Target, a cytoplasmic protein from Anaerococcus (possibly a single domain of it): MDLIEIHRNSFANKKILKQAKKCGCFYCCRIFCTEEITMRIEDEPDSTALYPYCFVDSVIAESKSFILSKELLEKMHEIYF

Starting design, a 77-residue minibinder: QELIKRARKKFVKVIEIAGNNPKAMERLLKAYKYFRYFIIAGNEEILEEFLSKKIESVEDAEKAIEEIIEKYEKLQQ

The site combines target loops with the helical stretch E78 to Y80. On binder helix 1, K5, R8 and K9 gather around the target's C-terminal I79, Y80 and F81, while V12 and I15 cover target Y27, V56 and F55. On binder helix 2, M25 and L29 rest on target M39, Y32 sits among target I41, L50 and D57, and K33 and R36 face the target's acidic E42, D43 and D57.

All structures and binding outcomes here come from computation, not from experiment. Each candidate is compared with the baseline, the best design up to that point.

## Candidate 1: L29I+Y32D

The binder is changed by L29I+Y32D. What follows for predicted binding is severe impairment. In the baseline, L29 touches target M39, while Y32 lies against target I41 and L50 and hydrogen-bonds to target F55 and D57. The variant cannot be placed reliably. Aspartate may be repelled by target D57, but the substitutions are not tested separately. Both are dropped.

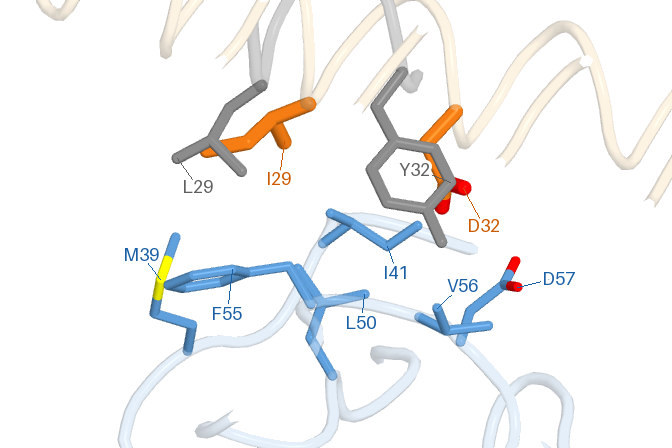
Y32D and L29I near target M39, I41, L50 and D57, with old side chains gray, new ones orange and target residues blue. Throughout, dashed lines are the polar contacts of just the one model drawn; the text follows the consensus of the predictions, so the two can differ.

## Candidate 2: Y32Q+E48K

Basically, Y32Q+E48K pushes modelled binding upward. Q32 keeps tyrosine's contact with target I41 and its hydrogen bonds to the backbone of target F55 and D57, but no longer reaches target L50. Binder I15 picks up target V56 and binder R36 picks up target F11, while binder R8 loses its salt bridge to target D57.

Position 48 makes no lasting contact in either form, so a compact amide suiting this loop backbone is the likelier, though unproven, explanation. Both substitutions enter the baseline.

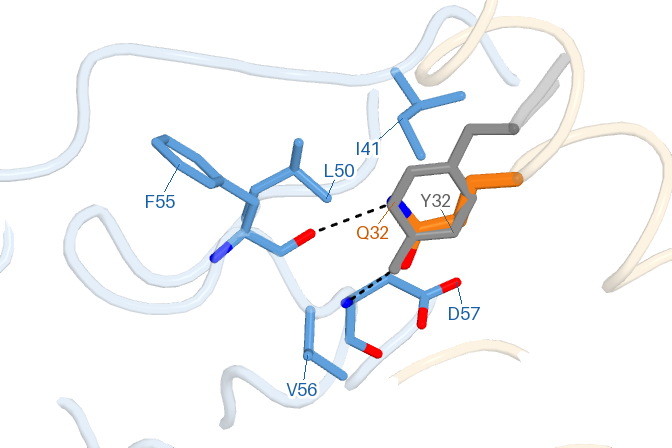
Y32Q beside target I41, L50, F55, V56 and D57.

## Candidate 3: I40E

I40E in the binder is expected to raise affinity for the target. The isoleucine on helix 2 has no steady partner, and glutamate only grazes target F11. Elsewhere, binder R8 gains contact with target Y80, and binder K33 hydrogen-bonds to the backbone of target E42, so the benefit may be indirect. E40 is carried forward.

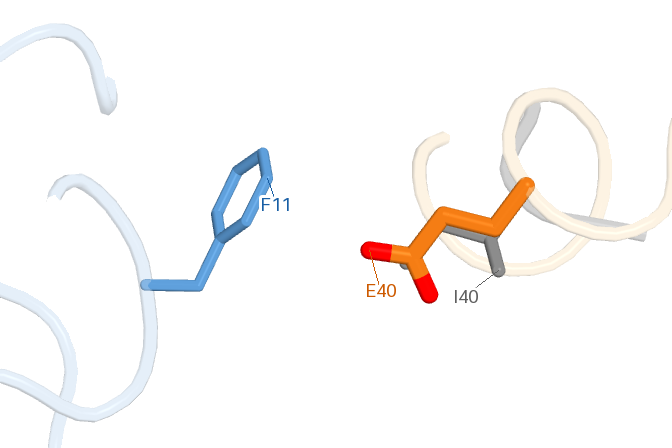
I40E near target F11.

## Candidate 4: Q32R+R36K

In simulations of the complex, the Q32R+R36K variant binds far less favorably than the baseline. Baseline Q32 bonds to the target backbone at F55 and D57, and R36 touches target F11 and pairs with target D43. No dependable arrangement emerges for the variant. Arginine may fit poorly at 32, and lysine lacks arginine's broad hydrogen-bonding group at 36. Neither is kept.

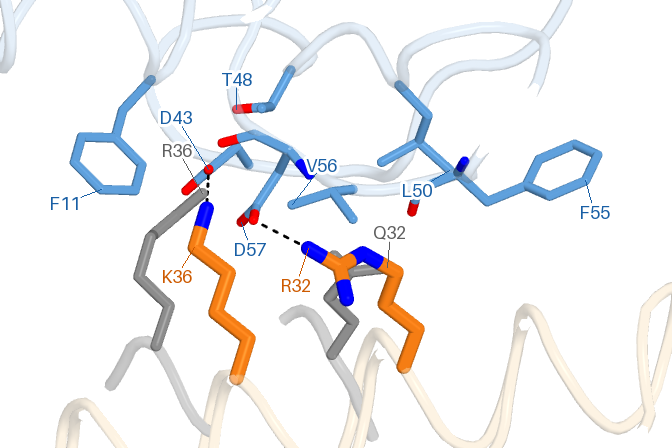
Q32R and R36K among target F11, D43, F55 and D57.

## Candidate 5: I15T

The computed binding call for I15T is a large loss. I15 nestles against target F55 and V56, and with threonine the binder's placement becomes uncertain. This lone substitution suggests that the hydrophobic patch needs more nonpolar surface than a small hydroxyl-bearing side chain offers. I15 stays.

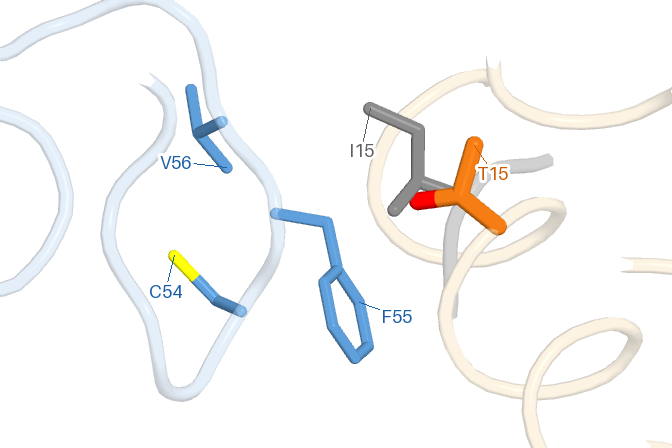
I15T beside target C54, F55 and V56.

## Candidate 6: G19S+E26D

For mutant G19S+E26D, predicted binding is enhanced. G19 on helix 1 only brushes target F55, whereas serine settles against it. Position 26 has no stable target contact before or after. Fuller coverage of target F55 plausibly helps, although S19 is not tested alone. Both join the baseline.

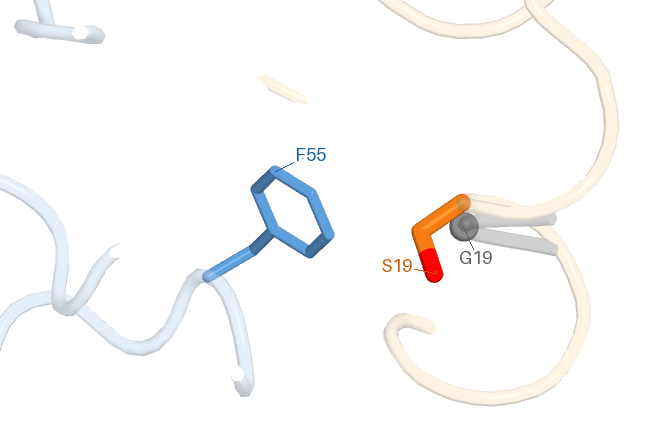
G19S next to target F55.

## Candidate 7: S52K

The binder is changed by S52K, with essentially no net effect on modelled binding. Neither serine nor lysine engages the target from this helix 3 position, which may be why the added charge matters little. The baseline keeps S52.

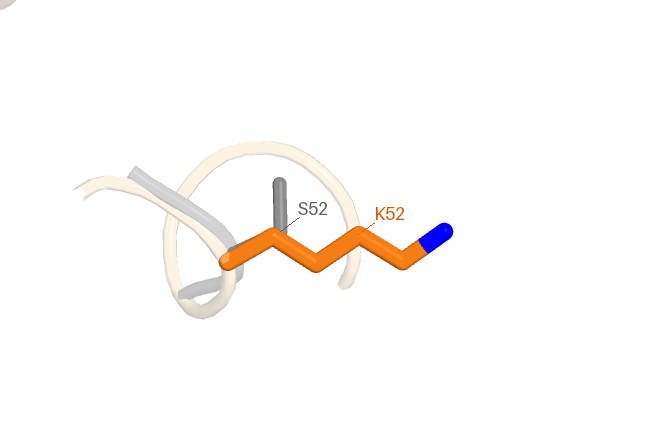
S52K, with no target residue near enough to draw.

## Candidate 8: R8K+K33Q

R8K+K33Q pushes predicted binding sharply downward. K8 retains the hydrogen bond to the backbone of target Y80 and the contact with target F81, but stops packing against Y80. Q33 touches target E42, giving up lysine's bond to that backbone and its contact with target I41.

Binder Q32 also loses its hold on target I41 and D57, while binder K5 gains a bond to the backbone of target I79. Conservative swaps thus appear able to unsettle neighboring contacts. The pair is discarded.

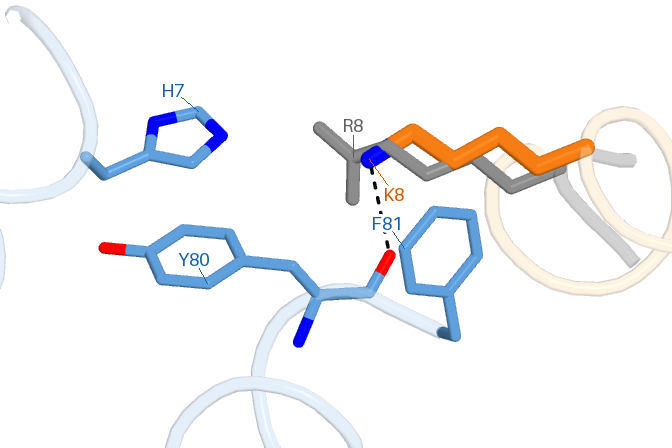
R8K near target H7, Y80 and F81.

## Candidate 9: K5Y+E40A

K5Y+E40A is expected to lower affinity greatly. Baseline K5 hydrogen-bonds to the backbone of target E78 and lies along target I79 and F81, while E40 merely skims target F11. The variant yields no trustworthy complex. Lysine suits the exposed carbonyls at a helix end, making its removal the stronger suspect, but E40A may contribute. The baseline stands.

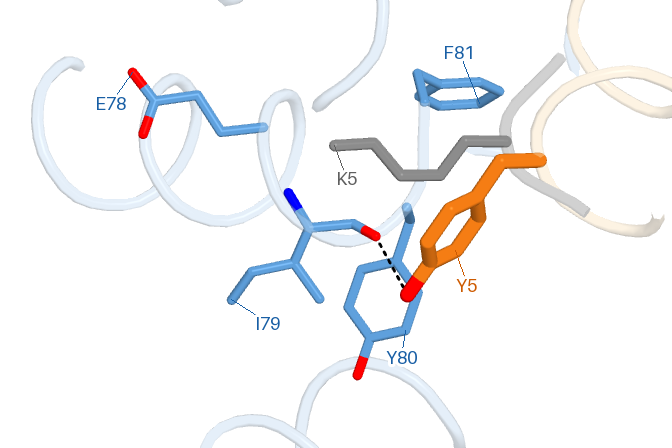
K5Y beside target E78, I79, Y80 and F81.

## Candidate 10: R8I+E16V

In simulations, R8I+E16V binds much less favorably than the baseline. R8 normally lies against target Y80 and F81 and bonds to the Y80 backbone, whereas E16 scarcely reaches target Y27. The variant's contacts cannot be assigned. Isoleucine lacks arginine's reach and hydrogen-bonding tip, a plausible but unisolated cause. Neither substitution is retained.

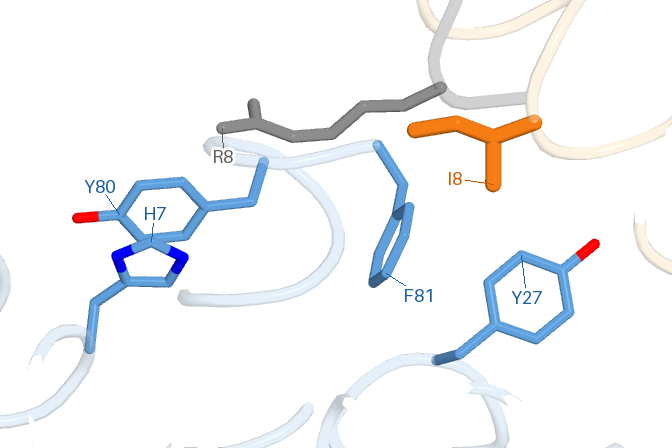
R8I among target H7, Y27, Y80 and F81.

## Candidate 11: K5L+K9Q

The predicted binding call for K5L+K9Q is a heavy loss. L5 touches target Y80 in place of lysine's contacts with target E78, I79 and F81. Q9 preserves the hydrogen bond to the backbone of target F81 and adds packing there. Farther off, binder Q32 and K33 lose their bonds to the backbone of target D57 and E42, respectively. Position 5 looks the likelier source of trouble, and both lysines stay.

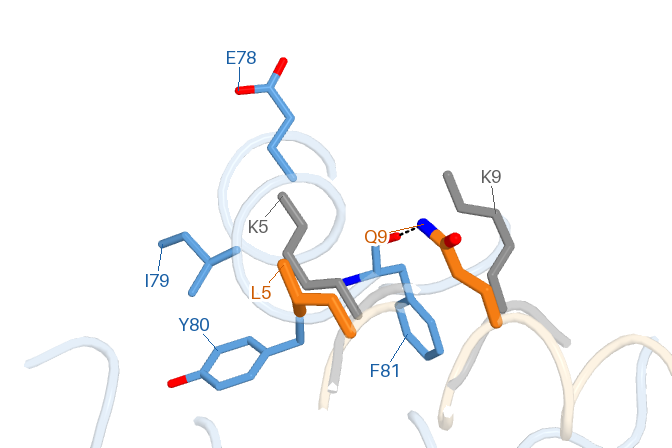
K5L and K9Q around target E78, I79, Y80 and F81.

## Candidate 12: Q1N+I65M

Mutant Q1N+I65M shows enhanced computed binding. Neither the binder's N-terminal residue nor position 65 on helix 4 holds a steady target contact, before or after. The contacts do not explain this gain. Both substitutions pass into the baseline.

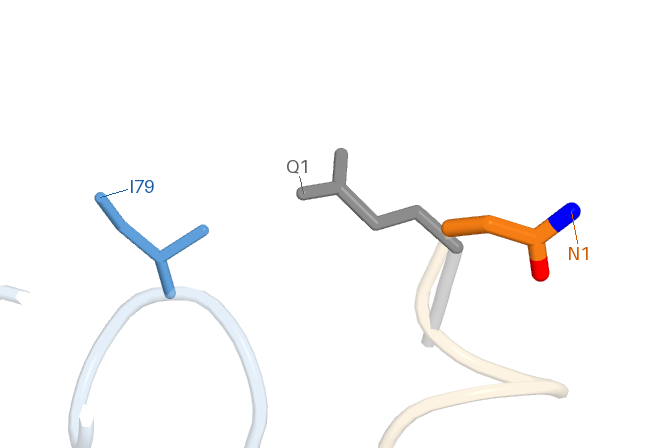
Q1N with target I79.

## Candidate 13: R8P+R36Y

The binder is changed by R8P+R36Y, and major impairment of predicted binding follows. Baseline R8 engages target Y80 and F81, while R36 contacts target F11 and forms salt bridges with target D43 and D57. The variant has no credible docked position. Proline may distort helix 1, and tyrosine cannot supply the charge pairing. Both are rejected.

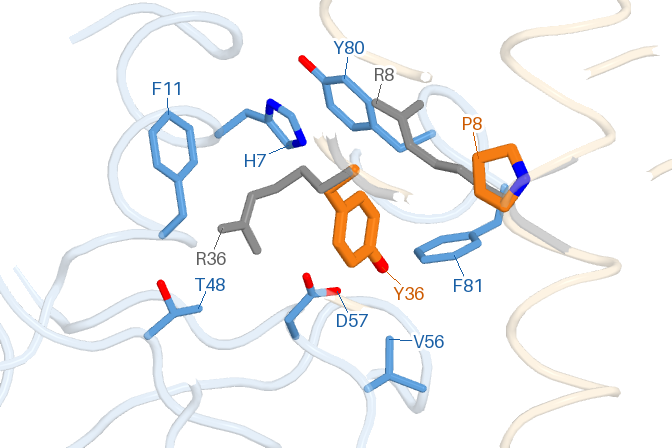
R36Y and R8P laid onto the earlier design's pose, with target F11, D57, Y80 and F81.

## Candidate 14: D26E+Q32R

Basically, D26E+Q32R pushes modelled binding far downward. Position 26 still lacks a steady partner. R32 gains target L50 and a salt bridge to target D57, but forfeits glutamine's bonds to the F55 and D57 backbone. Binder R36 loses its own bridge to target D57, and binder K33 leaves target I41. The arginines may compete for the same carboxylate, so a new salt bridge need not be a net gain. D26 and Q32 remain.

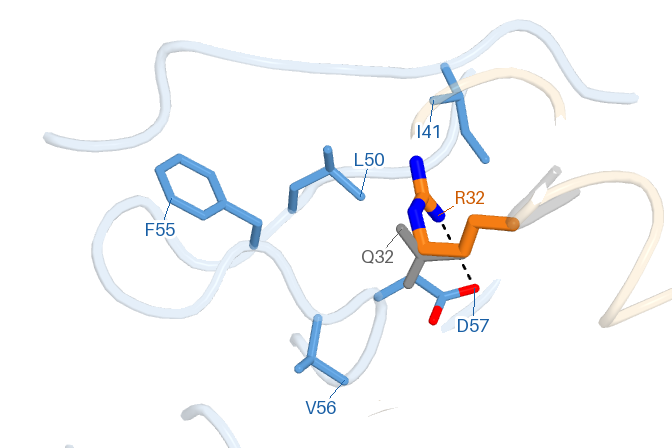
Q32R beside target I41, L50, F55, V56 and D57.

## Candidate 15: L29K

L29K is expected to leave affinity roughly intact. Like leucine, lysine lies against target M39 and I41, and it adds a hydrogen bond to the backbone of target R40. The cost of partly burying a charge may offset that bond. The baseline keeps L29.

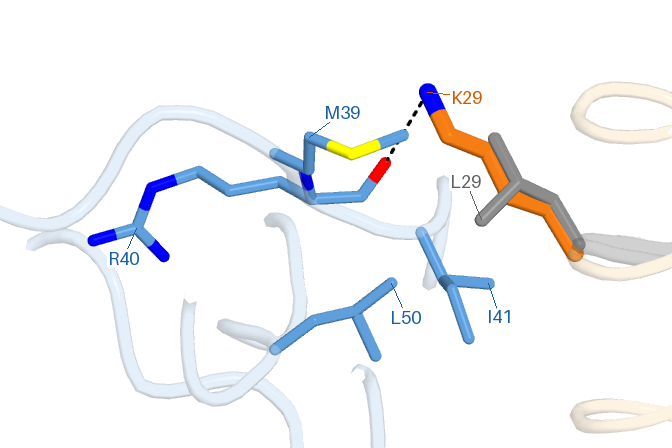
L29K near target M39, R40, I41 and L50.

## Candidate 16: L29K+N43E

In simulations, L29K+N43E binds about as favorably as the baseline. K29 again touches target I41 and bonds to the backbone of target R40, but here lacks leucine's contact with target M39. Binder loop position 43 engages nothing steadily in either form, and binder K9 gains packing against target F81. These shifts appear to balance, and neither substitution is adopted.

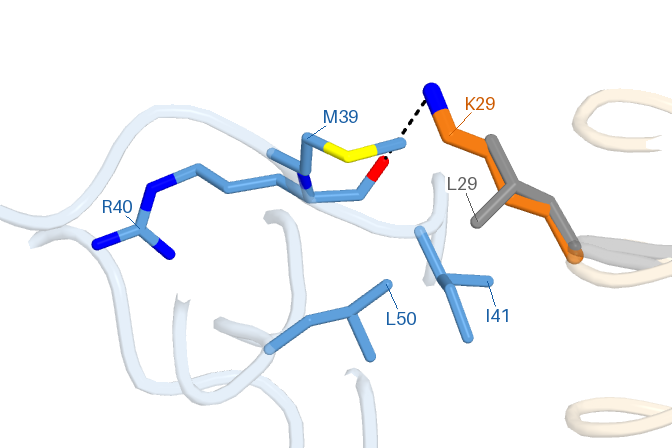
L29K with target M39, R40, I41 and L50.

## Final design

The best design is candidate 12, which carries Q1N+G19S+E26D+Y32Q+I40E+E48K+I65M and is predicted to bind far better than the start.

Final sequence: NELIKRARKKFVKVIEIASNNPKAMDRLLKAQKYFRYFIEAGNEEILKEFLSKKIESVEDAEKAMEEIIEKYEKLQQ

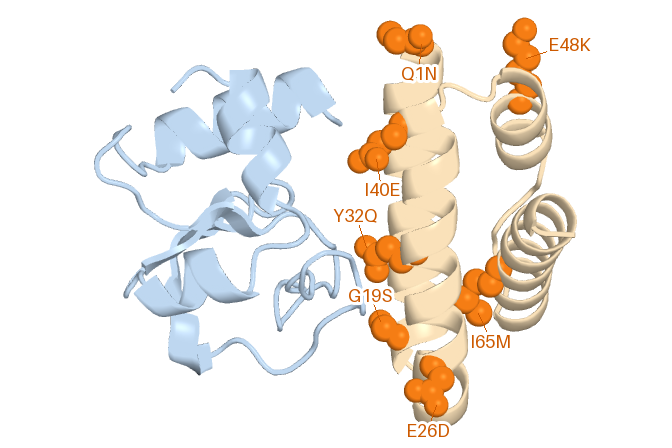
The final complex, with the target pale blue, the binder pale orange and side chains that differ from the start as orange spheres.

## What this target wants

On binder helix 1, the predictions favor long hydrogen-bond donors, K5, R8 and K9, against the backbone and aromatic rings of target E78 to F81. Nonpolar V12 and I15, with small S19 alongside, cover target Y27, F55 and V56.

On helix 2, they favor neutral Q32 bonding to the backbone of target F55 and D57, K33 reaching target E42, and R36 pairing with target D43 and D57. Binder M25 and L29 supply packing around target M39 and I41, with lysine tolerated at 29.

The clearest substitution to avoid is I15T. The predictions also disfavor variants with a charge at 32 or with K5, R8, K33 or R36 replaced, though that evidence comes entirely from paired substitutions.